Editing a nanobody against an ArnR1-like protein

The target is an ArnR1-like winged helix-turn-helix domain-containing protein from Nitrosopumilus sp.

Target sequence, possibly a single domain: MRSRTSFTRNSNIIKSTKLQGDIVENVLLICKKELAIDDLSSEIQSKMQLSYKHLKKYMVHLIDYELITYNGQRKVFLIEDEGLELLDWINREKDEEMIDSEDILITIEKESQKLI

Starting nanobody, numbered sequentially along the chain: EVQLVESGGGLVQAGDSLRLSCTASGRTSSIFAMAWFRQAPGKEREFVSVIGWSRGRTDYADSVRGRFSISADSAKNTVYLQMNSLKPEDTAVYYCAVGRPPGGPRLRSLESYAHWGQGTQVTVSS

Predicted starting complex, target first:
């Protein structure tokens, strides 16, 4: 009976994707270094096992939410103020729940139509 | 769980000012952003303003930019909406809401909000 019930216009479910908090956190922190994609990828590889394809999917989401941006003149990725806000929130969640970033899931809402 | 209580609504005349408050209680450490939405009779609920909880970044609907100002007192878990130069078209029920990460431009959308207050009526007479 808990909140597993979905919103529906006519019994539809809003579909969502979960991003792993440790990946989000590390990409955002490394974007503070203002790196080109190859250097950014190398920095991520030094910290975790993450394929280039998988990294690109995360970065597409982070750009779509305007948490990071690409500066074409400098050819580097930059963290945005919203990305810093998310980092602050991740830190509060870790402290409050006494957990690590890999235990945090960040929900990306995707448009989806599903009747009952 | 987070509970939200709005206050400060009322009946005013065009050109007047009014200040709304929304106080959060319960599990407030998980607040990512707080926003104001409004709903006029026969209309859909629409975005008014949002403030990021940690860094204080603000955003406003074009219809209120320059007239409304959002602020927060995190020590009191309270967000304020200062509404100046009120117009009859500002008449609505005003709702406070807690936004979920990851934020960004999606904080203008209803789908980014899971916890809502009961609303406070603002009526602006001509």
């Amino acid at each position: 009976m808990r909140s597993r019930t979905s919103f529906t216009r006519n019994s539809n479910i809003i579909k969502s994707t979960k991003l792993q908090g440790d990946i989000v956190e590390n990409v955002l922190l490394i974007c503070k270094k203002e790196l080109a994609i190859d250097d950014l990828s190398s920095e991520i590889q030094s910290k975790m096992q993450l394929s280039y394809k998988h990294l690109k999917k995360y970065m597409v989401h982070l750009i779509d939410y305007e948490l990071i941006t690409y500066n074409g003149q400098r050819k580097v990725f930059l963290i945005e103020d919203e990305g810093l806000e998310l980092l602050d929130w991740i830190n509060r969640e870790k402290d409050e729940e006494m957990i690590d970033s890999e235990d945090i899931l960040i929900t990306i809402e995707k448009e989806s139509q599903k009747l009952i | 769980e987070v509970q939200l209580v709005e206050s400060g609504g009322g009946l005013v005349q065009a050109g007047d000012s009014l200040r709304l408050s929304c106080t959060a209680s319960g599990r407030t450490s998980s607040i990512f952003a707080m926003a104001w939405f409004r709903q006029a009779p026969g209309k859909e609920r629409e975005f008014v303003s949002v403030i990021g909880w940690s860094r204080g970044r603000t955003d406003y609907a074009d219809s209120v930019r320059g007239r409304f100002s959002i602020s927060a007192d995190s020590a009191k878990n309270t967000v304020y909406l200062q509404m100046n130069s009120l117009k009859p078209e500002d008449t609505a029920v005003y709702y406070c809401a807690v936004g979920r990460p990851p934020g960004g431009p999606r904080l203008r959308s209803l789908e980014s909000y899971a916890h809502w207050g009961q609303g406070t009526q603002v009526t602006v007479s001509s």

All structures and binding effects described here are predicted by computation, and none has been measured.

Step 1. Problem: Ser30, in the binder's CDR1 loop, makes a backbone hydrogen bond to target Trp89. What does Ser30→Leu do? Solution: Predicted affinity is much lower, and the starting design remains the current lead. The variant cannot be placed reliably on the target, so its contacts are unknown. Perhaps leucine is too bulky for this spot.

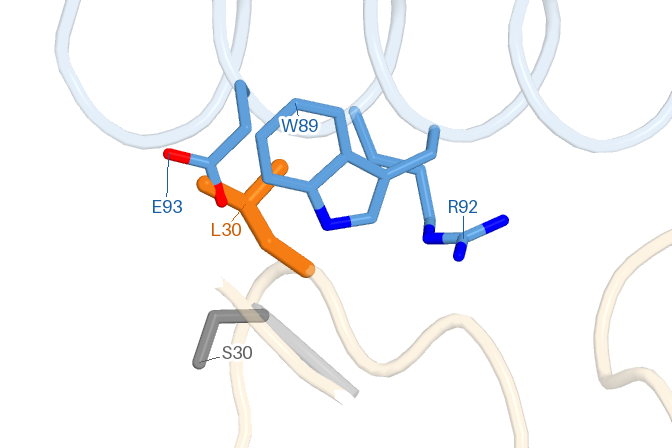
Ser30→Leu laid onto the earlier pose near target Trp89, Arg92 and Glu93, with the old side chain gray, the new one orange and target residues blue. The close-ups each come from a single predicted structure, whose polar contacts are dashed; the text counts only contacts that most of the models share.

Step 2. Problem: Ser54 in CDR2 rests against and hydrogen-bonds to target Asp88, and makes a backbone hydrogen bond to target Glu85. How does Ser54→Arg fare? Solution: Predicted affinity falls sharply, and the edit is dropped. No dependable binding geometry emerges. Arginine can pair with acids, but a small hydroxyl side chain probably fits here where a long one cannot.

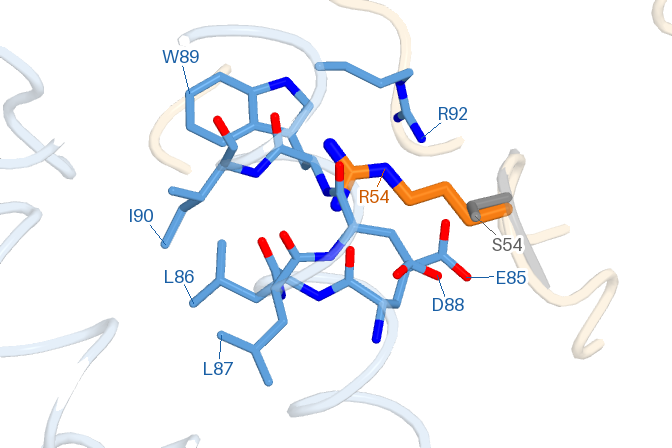
Ser54→Arg laid onto the earlier pose near target Glu85, Asp88 and Trp89.

Step 3. Problem: Gly52 in CDR2 only grazes target Glu85. What follows from Gly52→Phe? Solution: Predicted affinity is higher, and this becomes the current lead. The ring lies against target Glu82 and Glu85, while binder Pro102 gains contact with target Leu67. Glutamate has a nonpolar stem beneath its charged tip, and phenylalanine plausibly fills empty space beside two such stems.

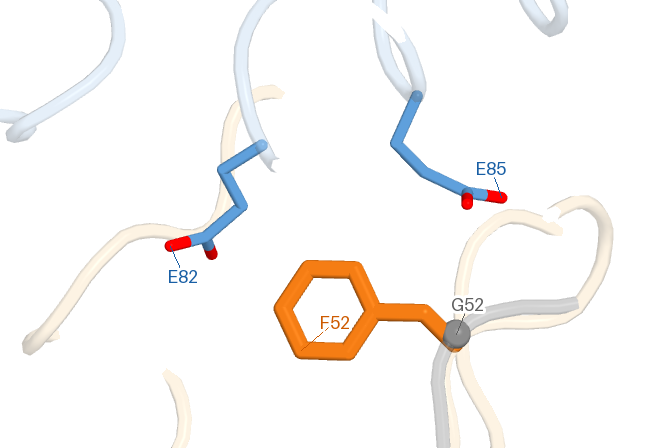
Gly52→Phe with target Glu82 and Glu85.

Step 4. Problem: Neither Met34 in CDR1 nor Leu107 in CDR3 touches the target consistently. What happens with Met34→Ile and Leu107→Arg together? Solution: The pair raises predicted affinity, and both edits join the current lead. Ile34 still has no lasting contact, but Arg107 forms salt bridges with target Glu66 and Glu82. Binder Arg27 gains a bridge to target Glu96, while binder Arg106 lets go of target Asp64 and Tyr65. Matching charges are a plausible explanation, though neither edit is tested alone.

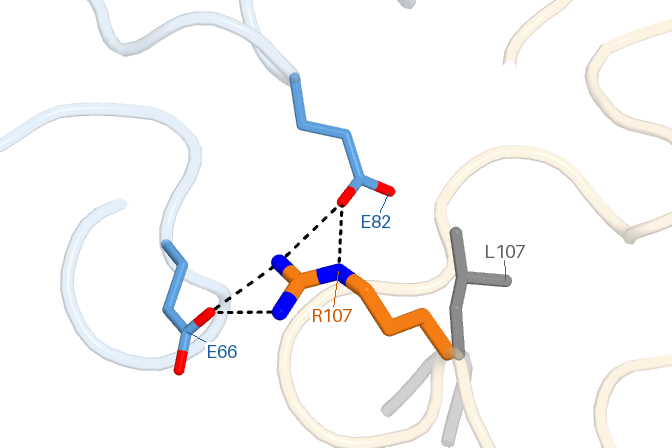
Leu107→Arg with target Glu66 and Glu82.

Step 5. Problem: Gly103 in CDR3 makes a backbone hydrogen bond to target Glu82. What should we expect from Gly103→Lys? Solution: The result is a much lower predicted affinity, so the current lead stands. Lysine loses that bond and only brushes target Glu109, and binder Pro102 parts from target Leu67. Accommodating the charged side chain may pull the loop out of position.

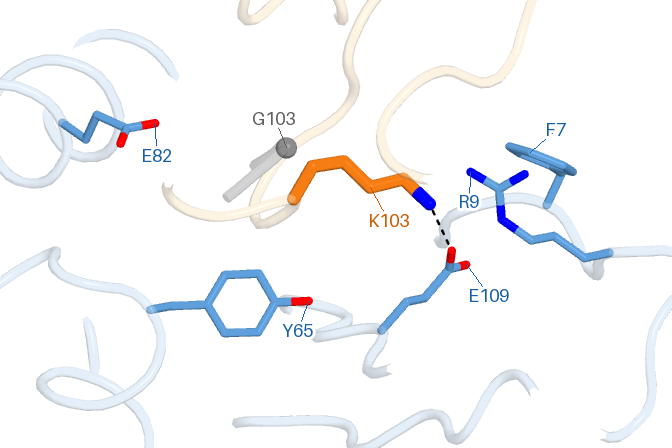
Gly103→Lys with target Arg9, Tyr65, Glu82 and Glu109.

Step 6. Problem: Binder Phe52 lies against target Glu82 and Glu85. How does Phe52→Arg compare? Solution: Predicted affinity is lower, and phenylalanine stays. Arginine makes a salt bridge with Glu82 and still touches Glu85, but binder Phe32, Arg57 and Pro102 each lose some packing. The ring seems to support a close fit that is worth more than the added charge pair.

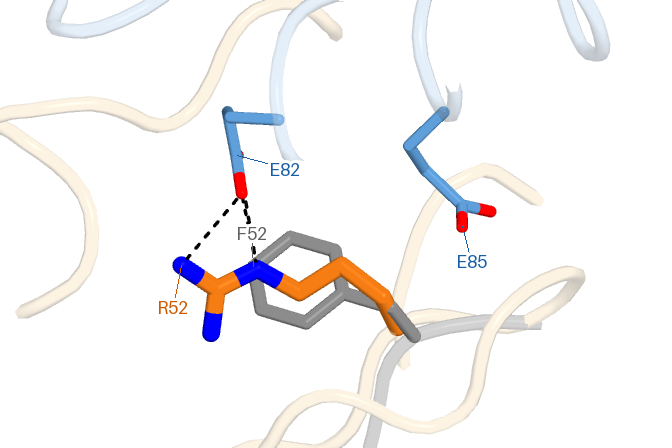
Phe52→Arg with target Glu82 and Glu85.

Step 7. Problem: Pro102 in CDR3 nestles among target Tyr65, Leu67, Leu86, Ile106 and Ile108. What does Pro102→Val change? Solution: Predicted affinity is about the same, and the current lead keeps proline. Of those partners, valine retains Tyr65 and Ile108, and elsewhere binder Glu111 comes near the target's like-charged Glu111. The contacts alone would suggest a loss, but a compact nonpolar side chain may be enough for this hydrophobic patch.

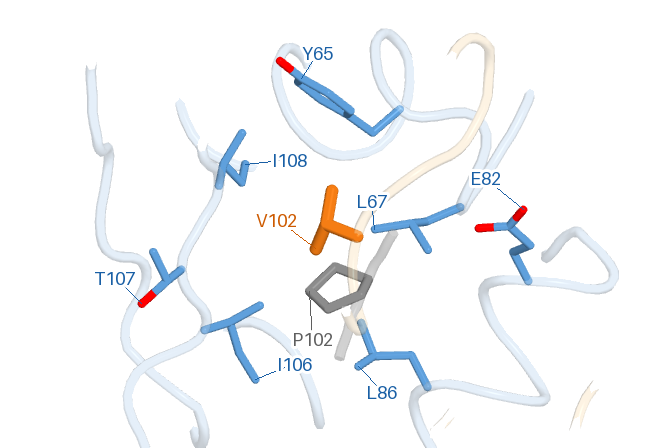
Pro102→Val with target Tyr65, Leu67, Leu86, Ile106 and Ile108.

Step 8. Problem: Consider binder Gly103 again, with its backbone hydrogen bond to target Glu82. What does Gly103→Leu do? Solution: Predicted affinity is higher, and Leu103 enters the current lead. The backbone bond survives, no new contact appears, and binder Arg107 loses its bridge to target Glu82, so the contacts do not explain the gain. Set beside lysine, leucine suggests that there is room for a side chain as long as the backbone bond holds.

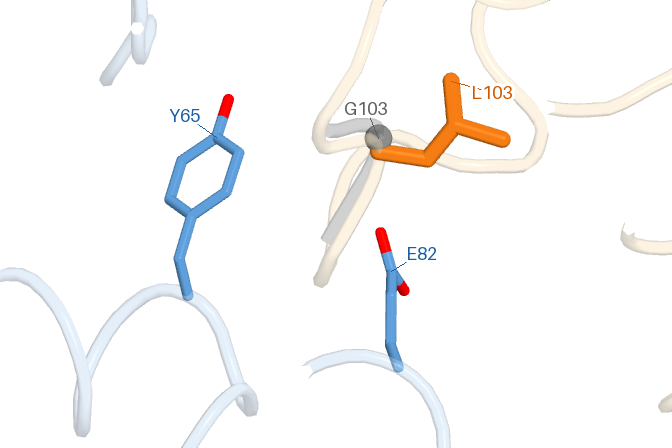
Gly103→Leu with target Tyr65 and Glu82.

Step 9. Problem: Next along CDR3, Gly104 also makes a backbone hydrogen bond to target Glu82. How does Gly104→Tyr turn out? Solution: Predicted affinity is far lower, and glycine is retained. Tyrosine keeps the bond and leans on target Glu66, but binder Pro105 and Arg107 both lose their hold on that glutamate. The ring probably displaces its neighbours.

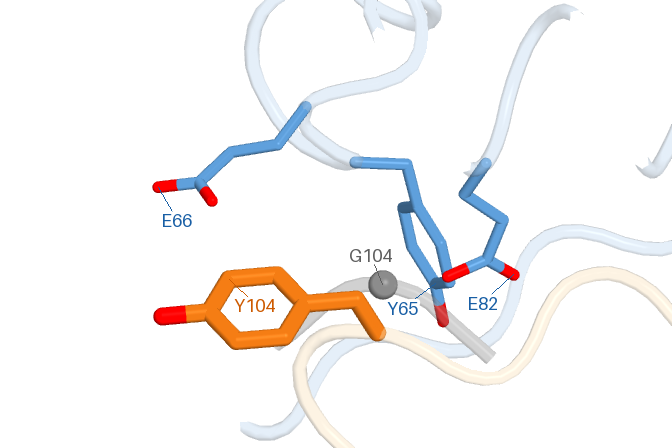
Gly104→Tyr with target Tyr65, Glu66 and Glu82.

Step 10. Problem: Binder Phe52 sits against target Glu82 and Glu85. What is the effect of Phe52→His? Solution: Predicted affinity hardly moves, and the current lead is unchanged. Histidine touches both glutamates and adds a hydrogen bond to Glu82. A flat ring appears to be the useful feature, with no evident net benefit from the extra bond.

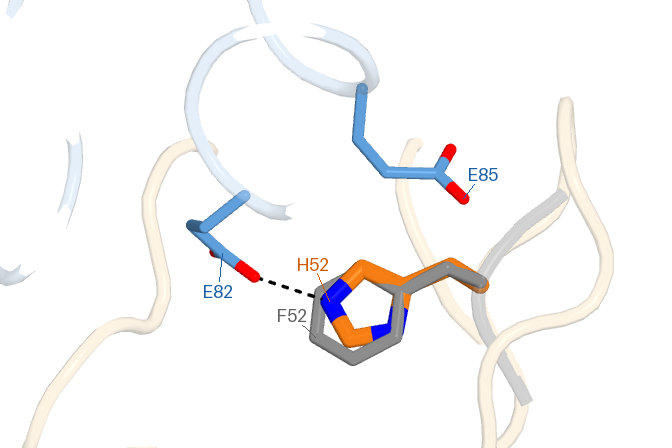
Phe52→His with target Glu82 and Glu85.

Step 11. Problem: Phe32 in CDR1 contacts target Glu82, Glu85, Leu86 and Trp89. What comes of Phe32→Ala? Solution: This edit lowers predicted affinity and is set aside. Alanine makes only glancing contact with target Glu85, Trp89 and Arg92. Its methyl group is presumably too small to cover the surface that the ring spans.

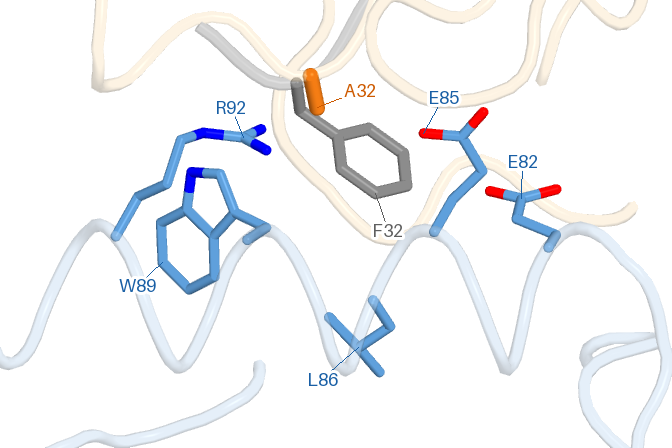
Phe32→Ala with target Glu82, Glu85, Leu86 and Trp89.

Step 12. Problem: Binder Pro102 occupies the patch formed by target Tyr65, Leu67, Leu86, Ile106 and Ile108. What about Pro102→Gly? Solution: Predicted affinity comes out lower, so proline stays. Glycine merely skims target Tyr65, Glu82, Leu86 and Thr107, and a new salt bridge from binder Arg100 to target Glu109 does not make up the difference. Since valine is tolerated, the likely need is nonpolar bulk more than proline's particular ring.

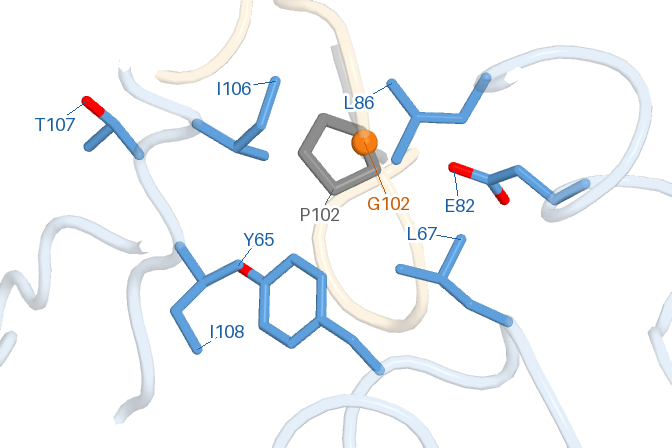
Pro102→Gly with target Tyr65, Leu67, Leu86, Ile106 and Ile108.

Step 13. Problem: In CDR3, Pro101 rests on target Trp89, and Gly104 makes its backbone bond to target Glu82. What do Pro101→His and Gly104→Phe do together? Solution: Predicted affinity is much lower, and neither edit is kept. The modelled complex is too uncertain to read contacts from. A ring at position 104 may crowd the loop, as tyrosine seems to, but the histidine could also be responsible.

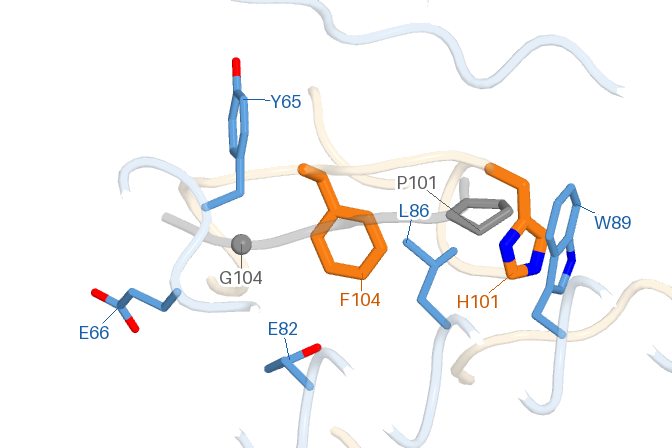
Pro101→His and Gly104→Phe with target Tyr65, Glu66, Glu82 and Trp89.

Step 14. Problem: Arg27 in CDR1 forms salt bridges with target Glu93 and Glu97 and lies against Glu96, while Trp53 in CDR2 scarcely reaches target Glu85 and Arg92. What results from Arg27→Lys with Trp53→Asp? Solution: Predicted affinity is roughly level, and the current lead takes neither edit. Lys27 keeps only the bridge to Glu97, Asp53 gains one to Arg92, and binder Ser54 and Arg55 lose their backbone bonds to target Glu85. Gains and losses may cancel, but the separate effects are unknown.

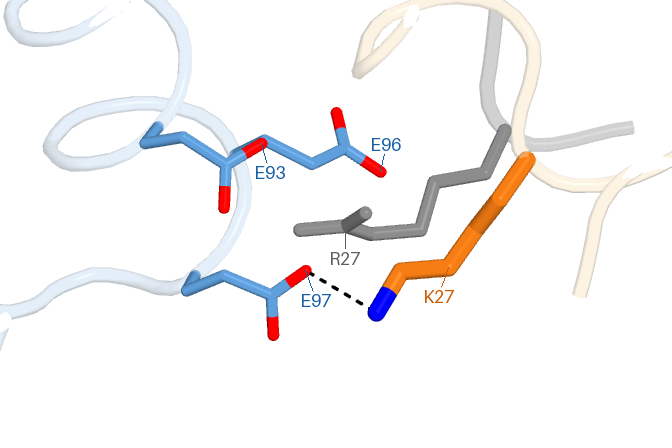
Arg27→Lys with target Glu93, Glu96 and Glu97.

Step 15. Problem: Binder Phe52 still packs against target Glu82 and Glu85. How does Phe52→Tyr fare? Solution: There is little change in predicted affinity, and phenylalanine remains. Like histidine, tyrosine preserves both contacts and adds a hydrogen bond to Glu82. This supports the inference that ring packing is what counts here.

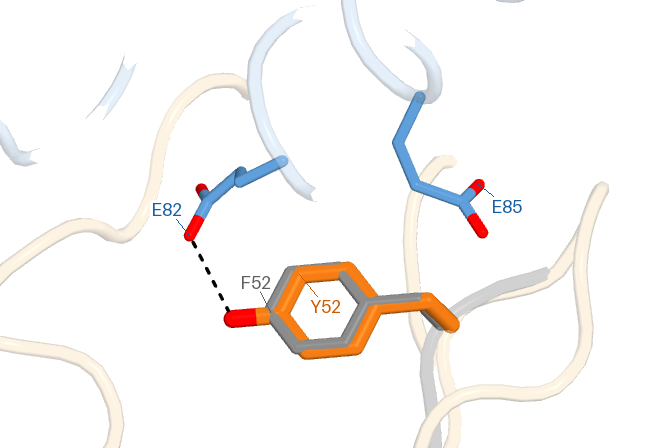
Phe52→Tyr with target Glu82 and Glu85.

The best design overall is the current lead from step 8, carrying Met34→Ile, Gly52→Phe, Gly103→Leu and Leu107→Arg. Its predicted affinity is much higher than that of the starting nanobody, and its interface is modelled with confidence.

Final sequence: EVQLVESGGGLVQAGDSLRLSCTASGRTSSIFAIAWFRQAPGKEREFVSVIFWSRGRTDYADSVRGRFSISADSAKNTVYLQMNSLKPEDTAVYYCAVGRPPLGPRRRSLESYAHWGQGTQVTVSS

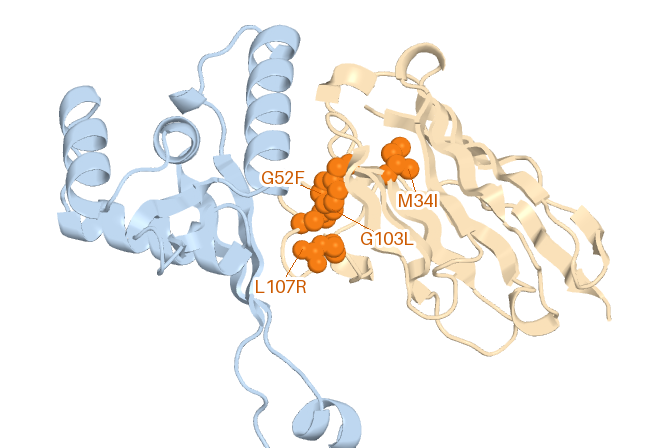
The whole final complex, with the target pale blue, the binder pale orange and the side chains that differ from the start as orange spheres.

What does this target want from a binder? The predictions favor close packing supported by positive charges that meet its many acidic residues. On the binder, that means a large side chain such as phenylalanine at 32, over target Leu86 and Trp89, and an aromatic ring at 52, against target Glu82 and Glu85. At 102, proline or valine suits the target's hydrophobic patch around Tyr65 and Ile108. In the final model, binder Arg27 pairs with target Glu93 and Glu97, and binder Arg55, Arg57 and Arg107 pair with target Asp88, Glu82 and Glu66 respectively, although Arg107 is only assessed alongside Ile34.

The predictions also favor keeping serine at binder positions 30 and 54, and having Leu103 and Gly104 with their backbone bonds to target Glu82. They argue against leucine at 30, a bulky ring at 104, and stripping the side chain at 32 or 102. Positive charge needs careful placement even on this acidic surface, since arginine at 52 or 54 and lysine at 103 all lower predicted affinity.